Target, a YjbQ family protein from Methanosalsum natronophilum (possibly one domain of it): MKILTRKRTDIIDITSRVNSQIQKSDLNDGICVIYSKHTTNSLVINENEKKLLSDISKLLAKLIPDGKDYLHDSIDNNAAAHLKSTLLNNSLAVPFKNKELELGRWQSLFLFEFDGPRERNLLVSLVKCDNFY

Starting binder, a nanobody: QVQLVESGGGLVQAGGSLRLSCTASGRVSSIDSMAWFRQAPGKEREFLATVSFGNDRIYYMDSVKGRFTISRDKGKNTVYLQMDSLKPEDTAVYYCTAHLEYEVGKEYWGQGTQVTVSS

The two are predicted to dock like this:
């Protein structure tokens, strides 16, 4: 699944694109695994509310500022992006039923870009799951 | 708030060149990136290219890669689109856009400039 990021730091709601992959599959129910093969972005579940997303972006910038004499910056000049990616997730696992993600009312899936603009590739794997209780 | 003004559009023969400019005013110190879009008659807006101000990283869509060049003048808060080897299918209104740091989901748009490529 290809996602275009347009800014150095970017937040993209990927929920509908993931649902579209599930709709195209042969499975009605299971576990959807979303995986980023990159080290300078992350995958997050939170509320799609623009002021909250701005607050999250500001928090990450406060915790891990750019240009703080990181050793990796002598190589790629993107150490802050790697560090933010380390604090967060590179994968999500979300149940789906009747070909839809089993998200709570306030849940959306996000790609957090820390080193854009770039074309990012996310793997979406669907695993058939039996409901044992 | 940021205001964007495009200029440099006009009529050009196929194979010719144009250089578009976009000047930003207002809260320009907070600009994170600027981009170019176009919209041909009866078609949806098409993203063309973007430049990030923080790292000067540039991305081009395949439809314009190798023919169009995005650049910026840091001293003037101006972004350019150099368009070479123009084709009639490049005829469109060209829009400049900007994103501000930490304003998630908000994109500022210029009024657009017309580019017409005659065969």
């Amino acid at each position: 699944m290809k996602i275009l990021t347009r800014k150095r730091t970017d937040i993209i709601d990927i929920t509908s694109r993931v649902n579209s992959q599930i709709q195209k599959s042969d499975l009605n129910d299971g576990i959807c695994v979303i995986y980023s093969k990159h080290t300078t972005n992350s995958l997050v579940i939170n509320e799609n509310e623009k002021k909250l997303l701005s607050d999250i972006s500001k928090l990450l910038a406060k915790l891990i500022p750019d240009g703080k004499d990181y050793l990796h910056d002598s190589i790629d000049n993107n150490a802050a992006a790697h560090l933010k990616s380390t604090l967060l997730n590179n994968s999500l696992a979300v149940p789906f039923k009747n070909k839809e993600l089993e998200l709570g009312r306030w849940q959306s899936l996000f790609l957090f870009e820390f080193d854009g603009p770039r074309e990012r590739n996310l793997l979406v794997s669907l695993v058939k799951c039996d409901n044992f209780y | 708030q940021v205001q964007l003004v495009e200029s440099g559009g006009g009529l050009v023969q196929a194979g010719g060149s144009l250089r578009l400019s976009c000047t930003a005013s207002g809260r320009v110190s907070s600009i994170d990136s600027m981009a170019w879009f176009r919209q041909a008659p009866g078609k949806e807006r098409e993203f063309l290219a973007t430049v990030s101000f923080g790292n000067d990283r540039i991305y081009y869509m395949d439809s314009v890669k190798g023919r169009f060049t995005i650049s910026r003048d840091k001293g003037k808060n101006t972004v350019y689109l150099q368009m070479d080897s123009l084709k009639p299918e490049d005829t469109a209104v060209y829009y400049c856009t900007a994103h501000l740091e930490y304003e998630v989901g908000k994109e500022y748009w210029g009024q657009g400039t017309q580019v017409t490529v005659s065969s």

Residues are numbered sequentially along each chain as shown, not by an antibody numbering scheme. Every structure and every ranking here came from computation, and no binding has been tested at the bench.

The modelled site on the target had three parts. The first was a basic stretch, Arg6, Lys7 and Arg8, with Leu4 just before it and Asp10 and Ile11 just after. The second was a loop running through Asp115, Gly116 and Pro117 into Arg118 and Glu119. The third was a helical face with Leu53, Ser54, Ser57, Lys58 and Ala61.

The starting nanobody met the basic stretch and the Asp115 loop mostly with its second binding loop. There Thr50 hydrogen-bonded to the backbone of Arg6, Asn55 to the backbone of Gly116, and Arg57 formed a salt bridge with Asp115. Tyr59 lay against Leu4 and Pro117. The third binding loop covered the helical face through Tyr102 and Val104, and Ser33 in the first loop touched Lys7. This design was the first parent. Each trial was compared with the parent of the moment, and a variant replaced it only by ranking better.

## Trial 1: T50S/N55L/R57Y

This trial changed three second-loop residues at once. The triple mutant ranked far worse, and the parent stayed. In the parent, Thr50 and Asn55 hydrogen-bonded to the target backbone at Arg6 and Gly116, while Arg57 paired with Asp115 and lay along Gly116, Pro117 and Arg118. The model could not place the variant reliably, so no replacement contacts could be read. Tyr57 had no positive charge to offer Asp115, which may have contributed, but the three mutations were not separated.

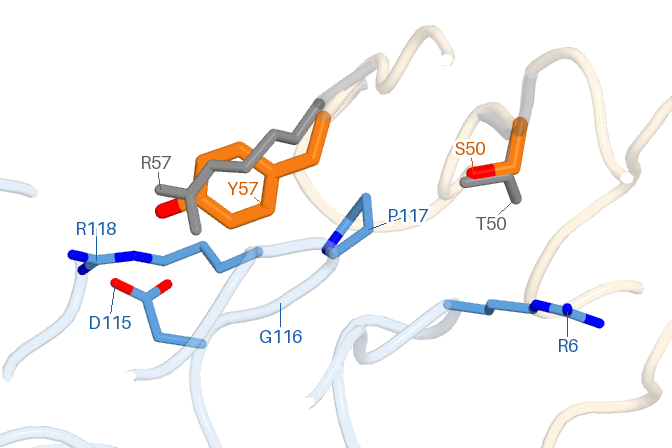
Close-up of R57Y and T50S laid onto the parent's pose, with the old side chains in gray, the new ones in orange and target residues Arg6, Asp115, Gly116, Pro117 and Arg118 in blue. Each close-up shows one of several predicted models, with close polar atoms joined by dashes; the discussion ignores those that don't recur across predictions.

## Trial 2: G54D/I58Y/V104Y

Two of these mutations sat in the second loop and one in the third. Together they ranked far better, and the variant became the parent. Val104 had touched Leu53 and Ser54 and made a backbone hydrogen bond to Ser54. Tyr104 instead reached Lys7, Asp10, Ile11, Leu53 and Ser57, with a hydrogen bond to Ser57. Asp54 now rested on Arg8, where Gly54 had made only slight contact, and residue 58 stayed at the edge of Pro117. Elsewhere, the binder's Asp32 gained a salt bridge with Lys7, while Tyr102 lost its backbone hydrogen bond to Ser54. The larger aromatic ring at 104 probably helped cover more of the target, though the gain belonged to the set.

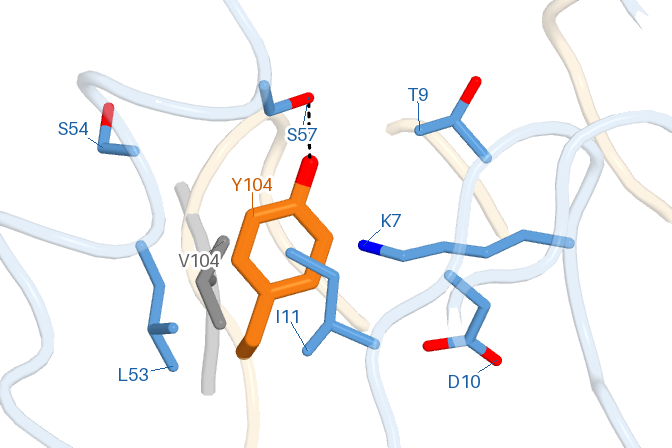
Close-up of V104Y beside target residues Lys7, Thr9, Asp10, Ile11, Leu53, Ser54 and Ser57.

## Trial 3: R57N

This single mutation tested the residue facing Asp115. It was far inferior to the parent by the score, and the parent stayed. Arg57 had held Asp115 by a salt bridge and a hydrogen bond to its backbone, and had also touched Pro117. With Asn57 the predicted placement became unreliable. Asn is polar but uncharged, so the lost charge pairing was a likely cause, and here no other mutation shared the blame.

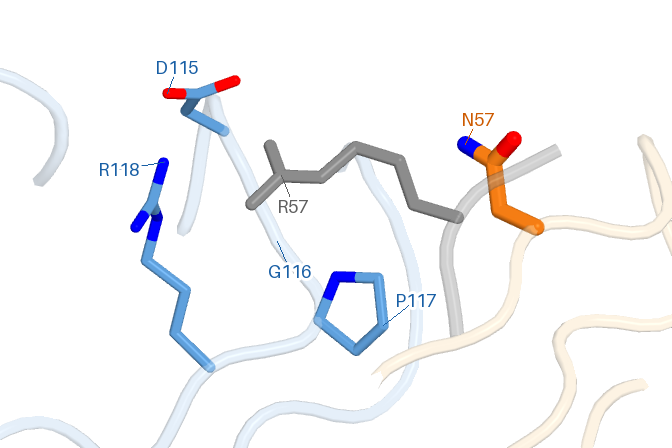
Close-up of R57N beside target residues Asp115, Gly116, Pro117 and Arg118.

## Trial 4: R57N/Y58K/Y104V

Here R57N returned, joined by a lysine at 58 and the starting valine at 104. The result was a large predicted loss, and the parent was kept. The variant gave up the Asp115 pairing and the broad contacts of Tyr104, and its pose could not be trusted. R57N alone had already ranked far worse, so this trial could not show how much the other two mutations added.

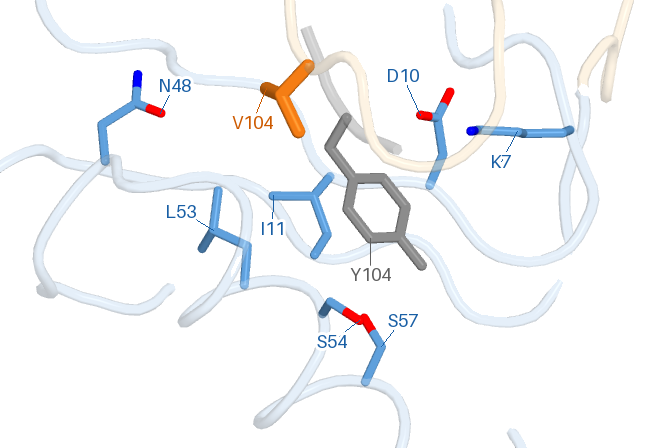
Close-up of Y104V beside target residues Lys7, Asp10, Ile11, Asn48, Leu53, Ser54 and Ser57.

## Trial 5: N55Q

Asn55, in the second loop, became its longer amide relative. The variant ranked far worse, leaving the parent in place. Asn55 had lain against Arg8 while its side chain hydrogen-bonded to the backbone of Gly116, and the model found no dependable arrangement for Gln55. Because the amide group was retained, the extra length may have been what this spot did not accept.

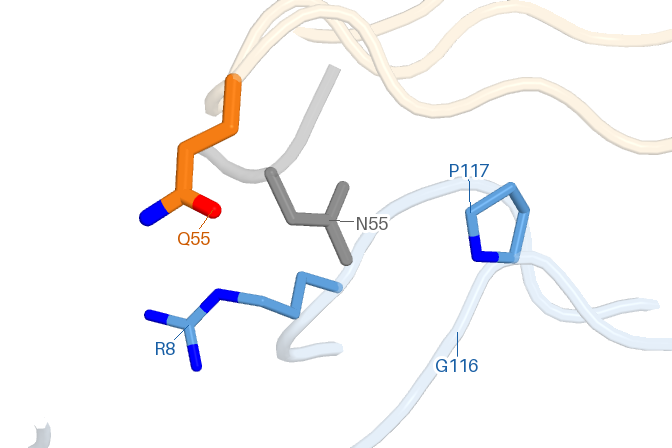
Close-up of N55Q beside target residues Arg8, Gly116 and Pro117.

## Trial 6: Y104N

This mutation replaced the third loop's Tyr104 with a small polar residue. By the score it was far inferior, so the parent did not change. Tyr104 had touched Lys7, Asp10, Ile11, Leu53 and Ser57 and hydrogen-bonded to Ser57; Asn104 left the complex without a reliable pose. Asn could still form hydrogen bonds, which suggested that the aromatic bulk mattered as well as the polarity.

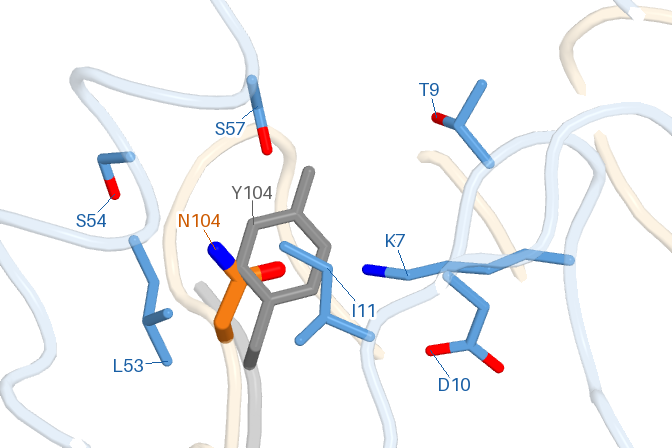
Close-up of Y104N beside target residues Lys7, Thr9, Asp10, Ile11, Leu53, Ser54 and Ser57.

## Trial 7: S33Y/T50K/R57Q

One first-loop mutation was combined with two in the second loop. The trio brought another large predicted loss, and the parent stayed. Ser33 had touched Lys7, Thr50 had hydrogen-bonded to the backbone of Arg6, and Arg57 had paired with Asp115. None of these contacts could be confirmed in the variant. Gln57, like Asn57 before it, lacked the charge to pair with Asp115, but the shares of S33Y and T50K remained unknown.

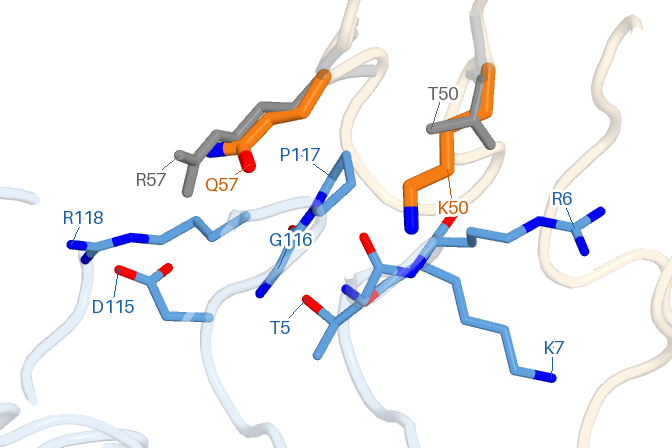
Close-up of R57Q and T50K laid onto the parent's pose, beside target residues Thr5, Arg6, Lys7, Asp115, Gly116, Pro117 and Arg118.

## Trial 8: D32E/T50I/Y102Q

This trial placed one mutation in each binding loop. The variant ranked far worse than the parent, which was retained. This time a pose could be read, but it had shifted. Glu32 formed salt bridges with both Arg6 and Lys7. Ile50 touched Leu4 and Pro117 but lost Thr50's hydrogen bond to the backbone of Arg6, as expected of a nonpolar side chain. Gln102 made only marginal contact with Lys50, where Tyr102 had covered Ser54, Ser57 and Lys58. Which change moved the binder could not be told.

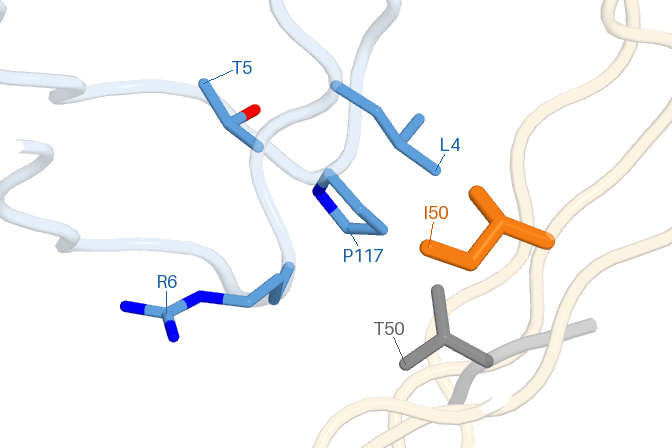
Close-up of T50I beside target residues Leu4, Thr5, Arg6 and Pro117.

## Trial 9: S33D

Ser33, beside the target's Lys7, became an aspartate. The mutant was far inferior by the score, and the parent stood. Its pose was too uncertain to show what Asp33 did. Opposite charges should attract, so the contact with Lys7 did not explain this result. A favorable charge on paper was not enough.

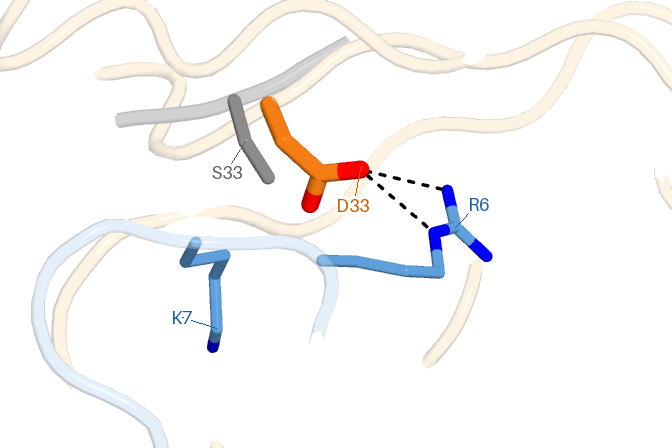
Close-up of S33D beside target residues Arg6 and Lys7.

## Trial 10: Y59D

Tyr59, at the end of the second loop, was exchanged for aspartate. That produced a large predicted loss, with the parent unchanged. The tyrosine had lain against Leu4, Pro117 and Glu119, and no reliable contacts replaced it. A small, negatively charged side chain was probably a poor substitute for an aromatic ring beside a leucine, a proline and an acidic residue.

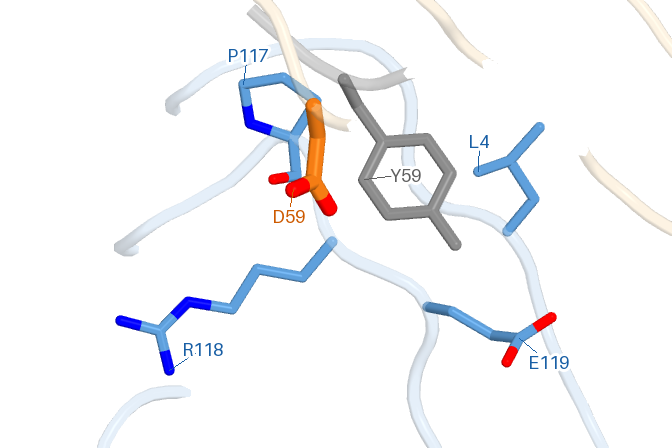
Close-up of Y59D beside target residues Leu4, Pro117, Arg118 and Glu119.

## Trial 11: S33N/N55T/R57N

Three positions already tried were changed together, two of them to new residues. The combination ranked far worse, and the parent was kept. The contact of Ser33 with Lys7, the hydrogen bond of Asn55 to the backbone of Gly116 and the Arg57 pairing with Asp115 all dropped out of any trustworthy pose. R57N had failed alone, so S33N and N55T could not be judged separately.

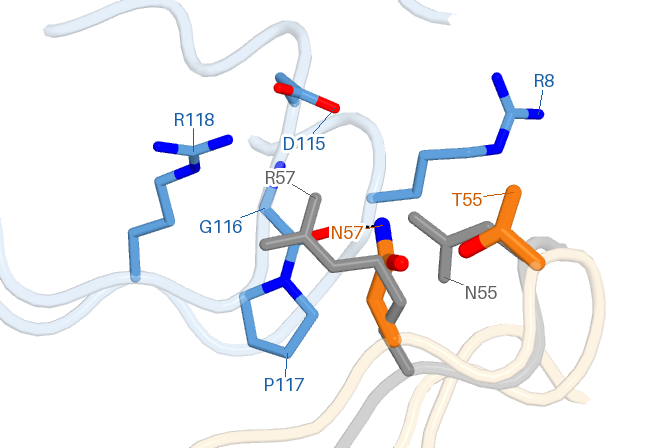
Close-up of R57N and N55T beside target residues Arg8, Asp115, Gly116, Pro117 and Arg118.

## Trial 12: D32E

This mutation lengthened the acidic first-loop residue while keeping its charge. Even so, it ranked far worse, and the parent remained. Glu32 still touched Lys7 and still formed the salt bridge, and Tyr104 even gained contact with Ser54. The contacts therefore did not explain the size of the loss.

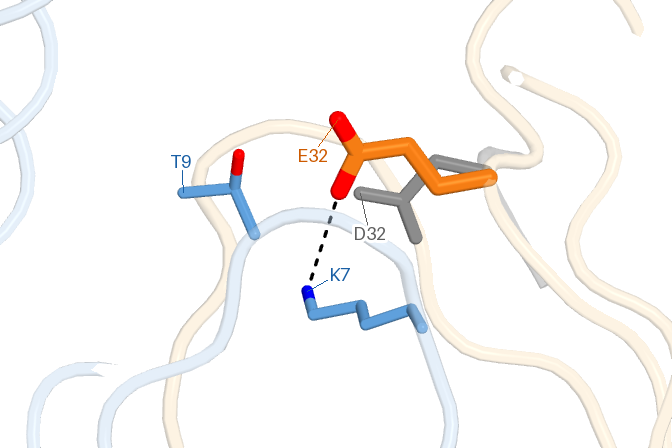
Close-up of D32E beside target residues Lys7 and Thr9.

## Trial 13: K106N

Lys106, at the edge of the third loop, became asparagine. The variant ranked better than the parent and took its place. Residue 106 made only slight contact with the target's Lys50 before and after. Removing one of two neighboring positive charges may have eased repulsion. Tyr102 also regained its backbone hydrogen bond to Ser54.

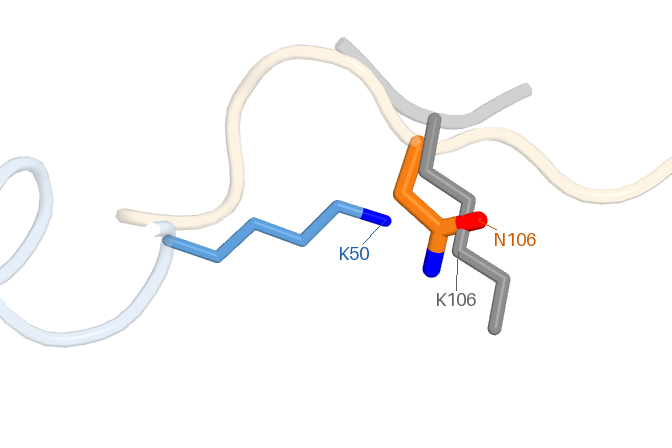
Close-up of K106N beside target residue Lys50.

## Trial 14: M34Q/D56N/H99M

These mutations touched all three binding loops. As a set they were superior by the score, and the variant became the new parent. Neither residue 34 nor residue 56 had lasting contact with the target in either design. Met99 touched Arg6 and Lys7, just as His99 had. Tyr59 gained contact with Arg118, and Arg57 lost its contact with Pro117 while keeping its hold on Asp115. Such small shifts did not clearly explain the gain, and no single mutation could be credited.

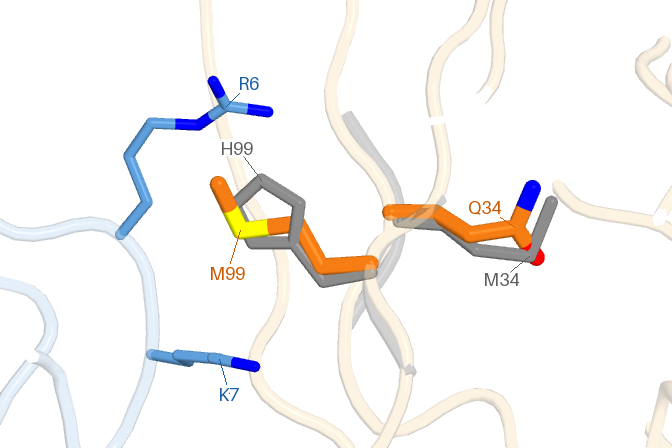
Close-up of H99M and M34Q beside target residues Arg6 and Lys7.

## Trial 15: R57N/Y104V/N106D

Two earlier mutations returned alongside a new aspartate at 106. The variant ranked worse, though not by the widest margin, and the parent stayed. Asp106 did form a salt bridge with Lys50. Against that, Asn57 touched only Pro117 and no longer held Asp115, Val104 kept only Ile11, Leu53 and Ser54, and Glu103 lost its backbone hydrogen bond to Lys7. The new charge pair evidently did not make up for the combined losses.

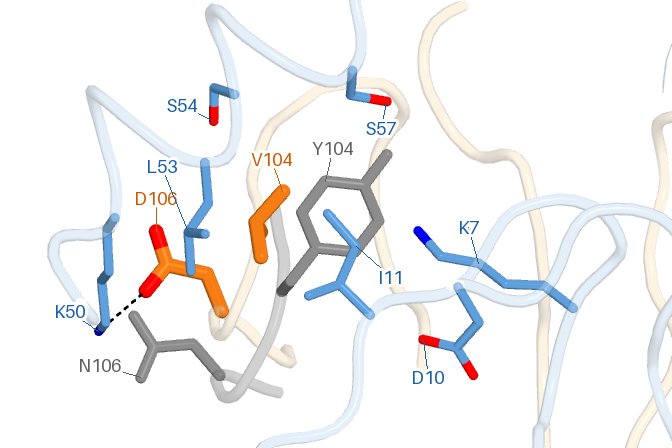
Close-up of Y104V and N106D beside target residues Lys7, Asp10, Ile11, Lys50, Leu53, Ser54 and Ser57.

## Trial 16: Y104D

Tyr104 was changed alone once more, now to aspartate. This was a predicted loss, again short of the largest, and the parent was not replaced. Asp104 kept the hydrogen bond to Ser57 and contacts with Ile11 and Leu53, but lost Lys7, Thr9 and Asp10. Leu100 and Glu103 also lost backbone hydrogen bonds to Lys7. The smaller side chain, which lacked the aromatic ring, probably covered too little of the target.

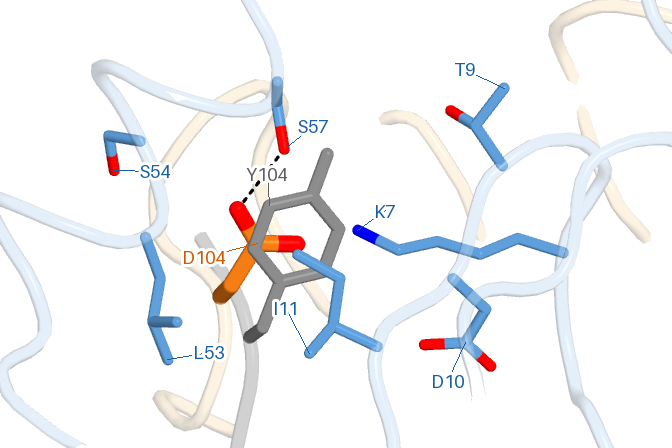
Close-up of Y104D beside target residues Lys7, Thr9, Asp10, Ile11, Leu53, Ser54 and Ser57.

## The best design and what the target wanted

The parent set in trial 14 was the best overall, and it ranked far better than the starting nanobody.

Final design: QVQLVESGGGLVQAGGSLRLSCTASGRVSSIDSQAWFRQAPGKEREFLATVSFDNNRYYYMDSVKGRFTISRDKGKNTVYLQMDSLKPEDTAVYYCTAMLEYEYGNEYWGQGTQVTVSS

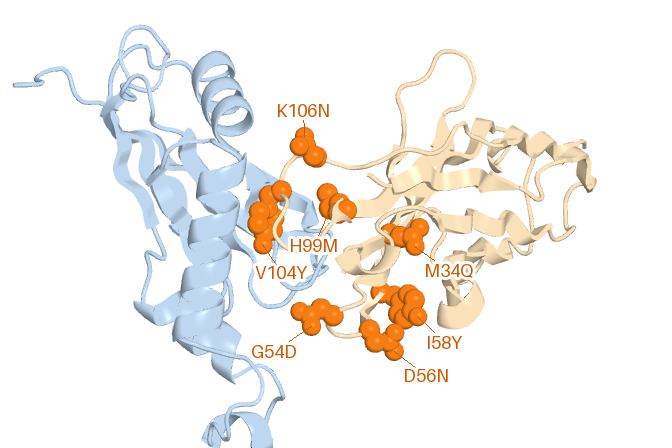
The whole final complex, with the target in pale blue, the binder in pale orange and the side chains that differ from the start as orange spheres.

The predictions favored a positive charge at 57 to pair with the target's Asp115. Asn failed there alone, and Gln and Tyr appeared only in losing combinations. They favored Asn at 55, with its hydrogen bond to the backbone of Gly116, over the longer Gln. Thr50 made a similar bond to the backbone of Arg6, but its replacements were tried only alongside other mutations, so its importance is less certain.

Two positions called for an aromatic ring. Tyr59 covered Leu4 and the Pro117 loop, and Asp was a poor replacement. Tyr104 bridged the basic stretch and the helical face; Asn and Asp were both inferior there on their own, and Val was present only in losing sets once Tyr was in place.

The basic stretch suited acidic partners, but only in particular places. In the final model Asp32 paired with Lys7, Asp54 with Arg8 and Glu107 with Arg6. Yet Glu at 32 and Asp at 33 both ranked far worse, for reasons the contacts did not show. Near Lys50, the predictions favored an uncharged Asn at 106 over Lys. The things to avoid, then, are a neutral residue at 57, a small side chain at 59 or 104, and the assumption that any added negative charge near Lys7 will help.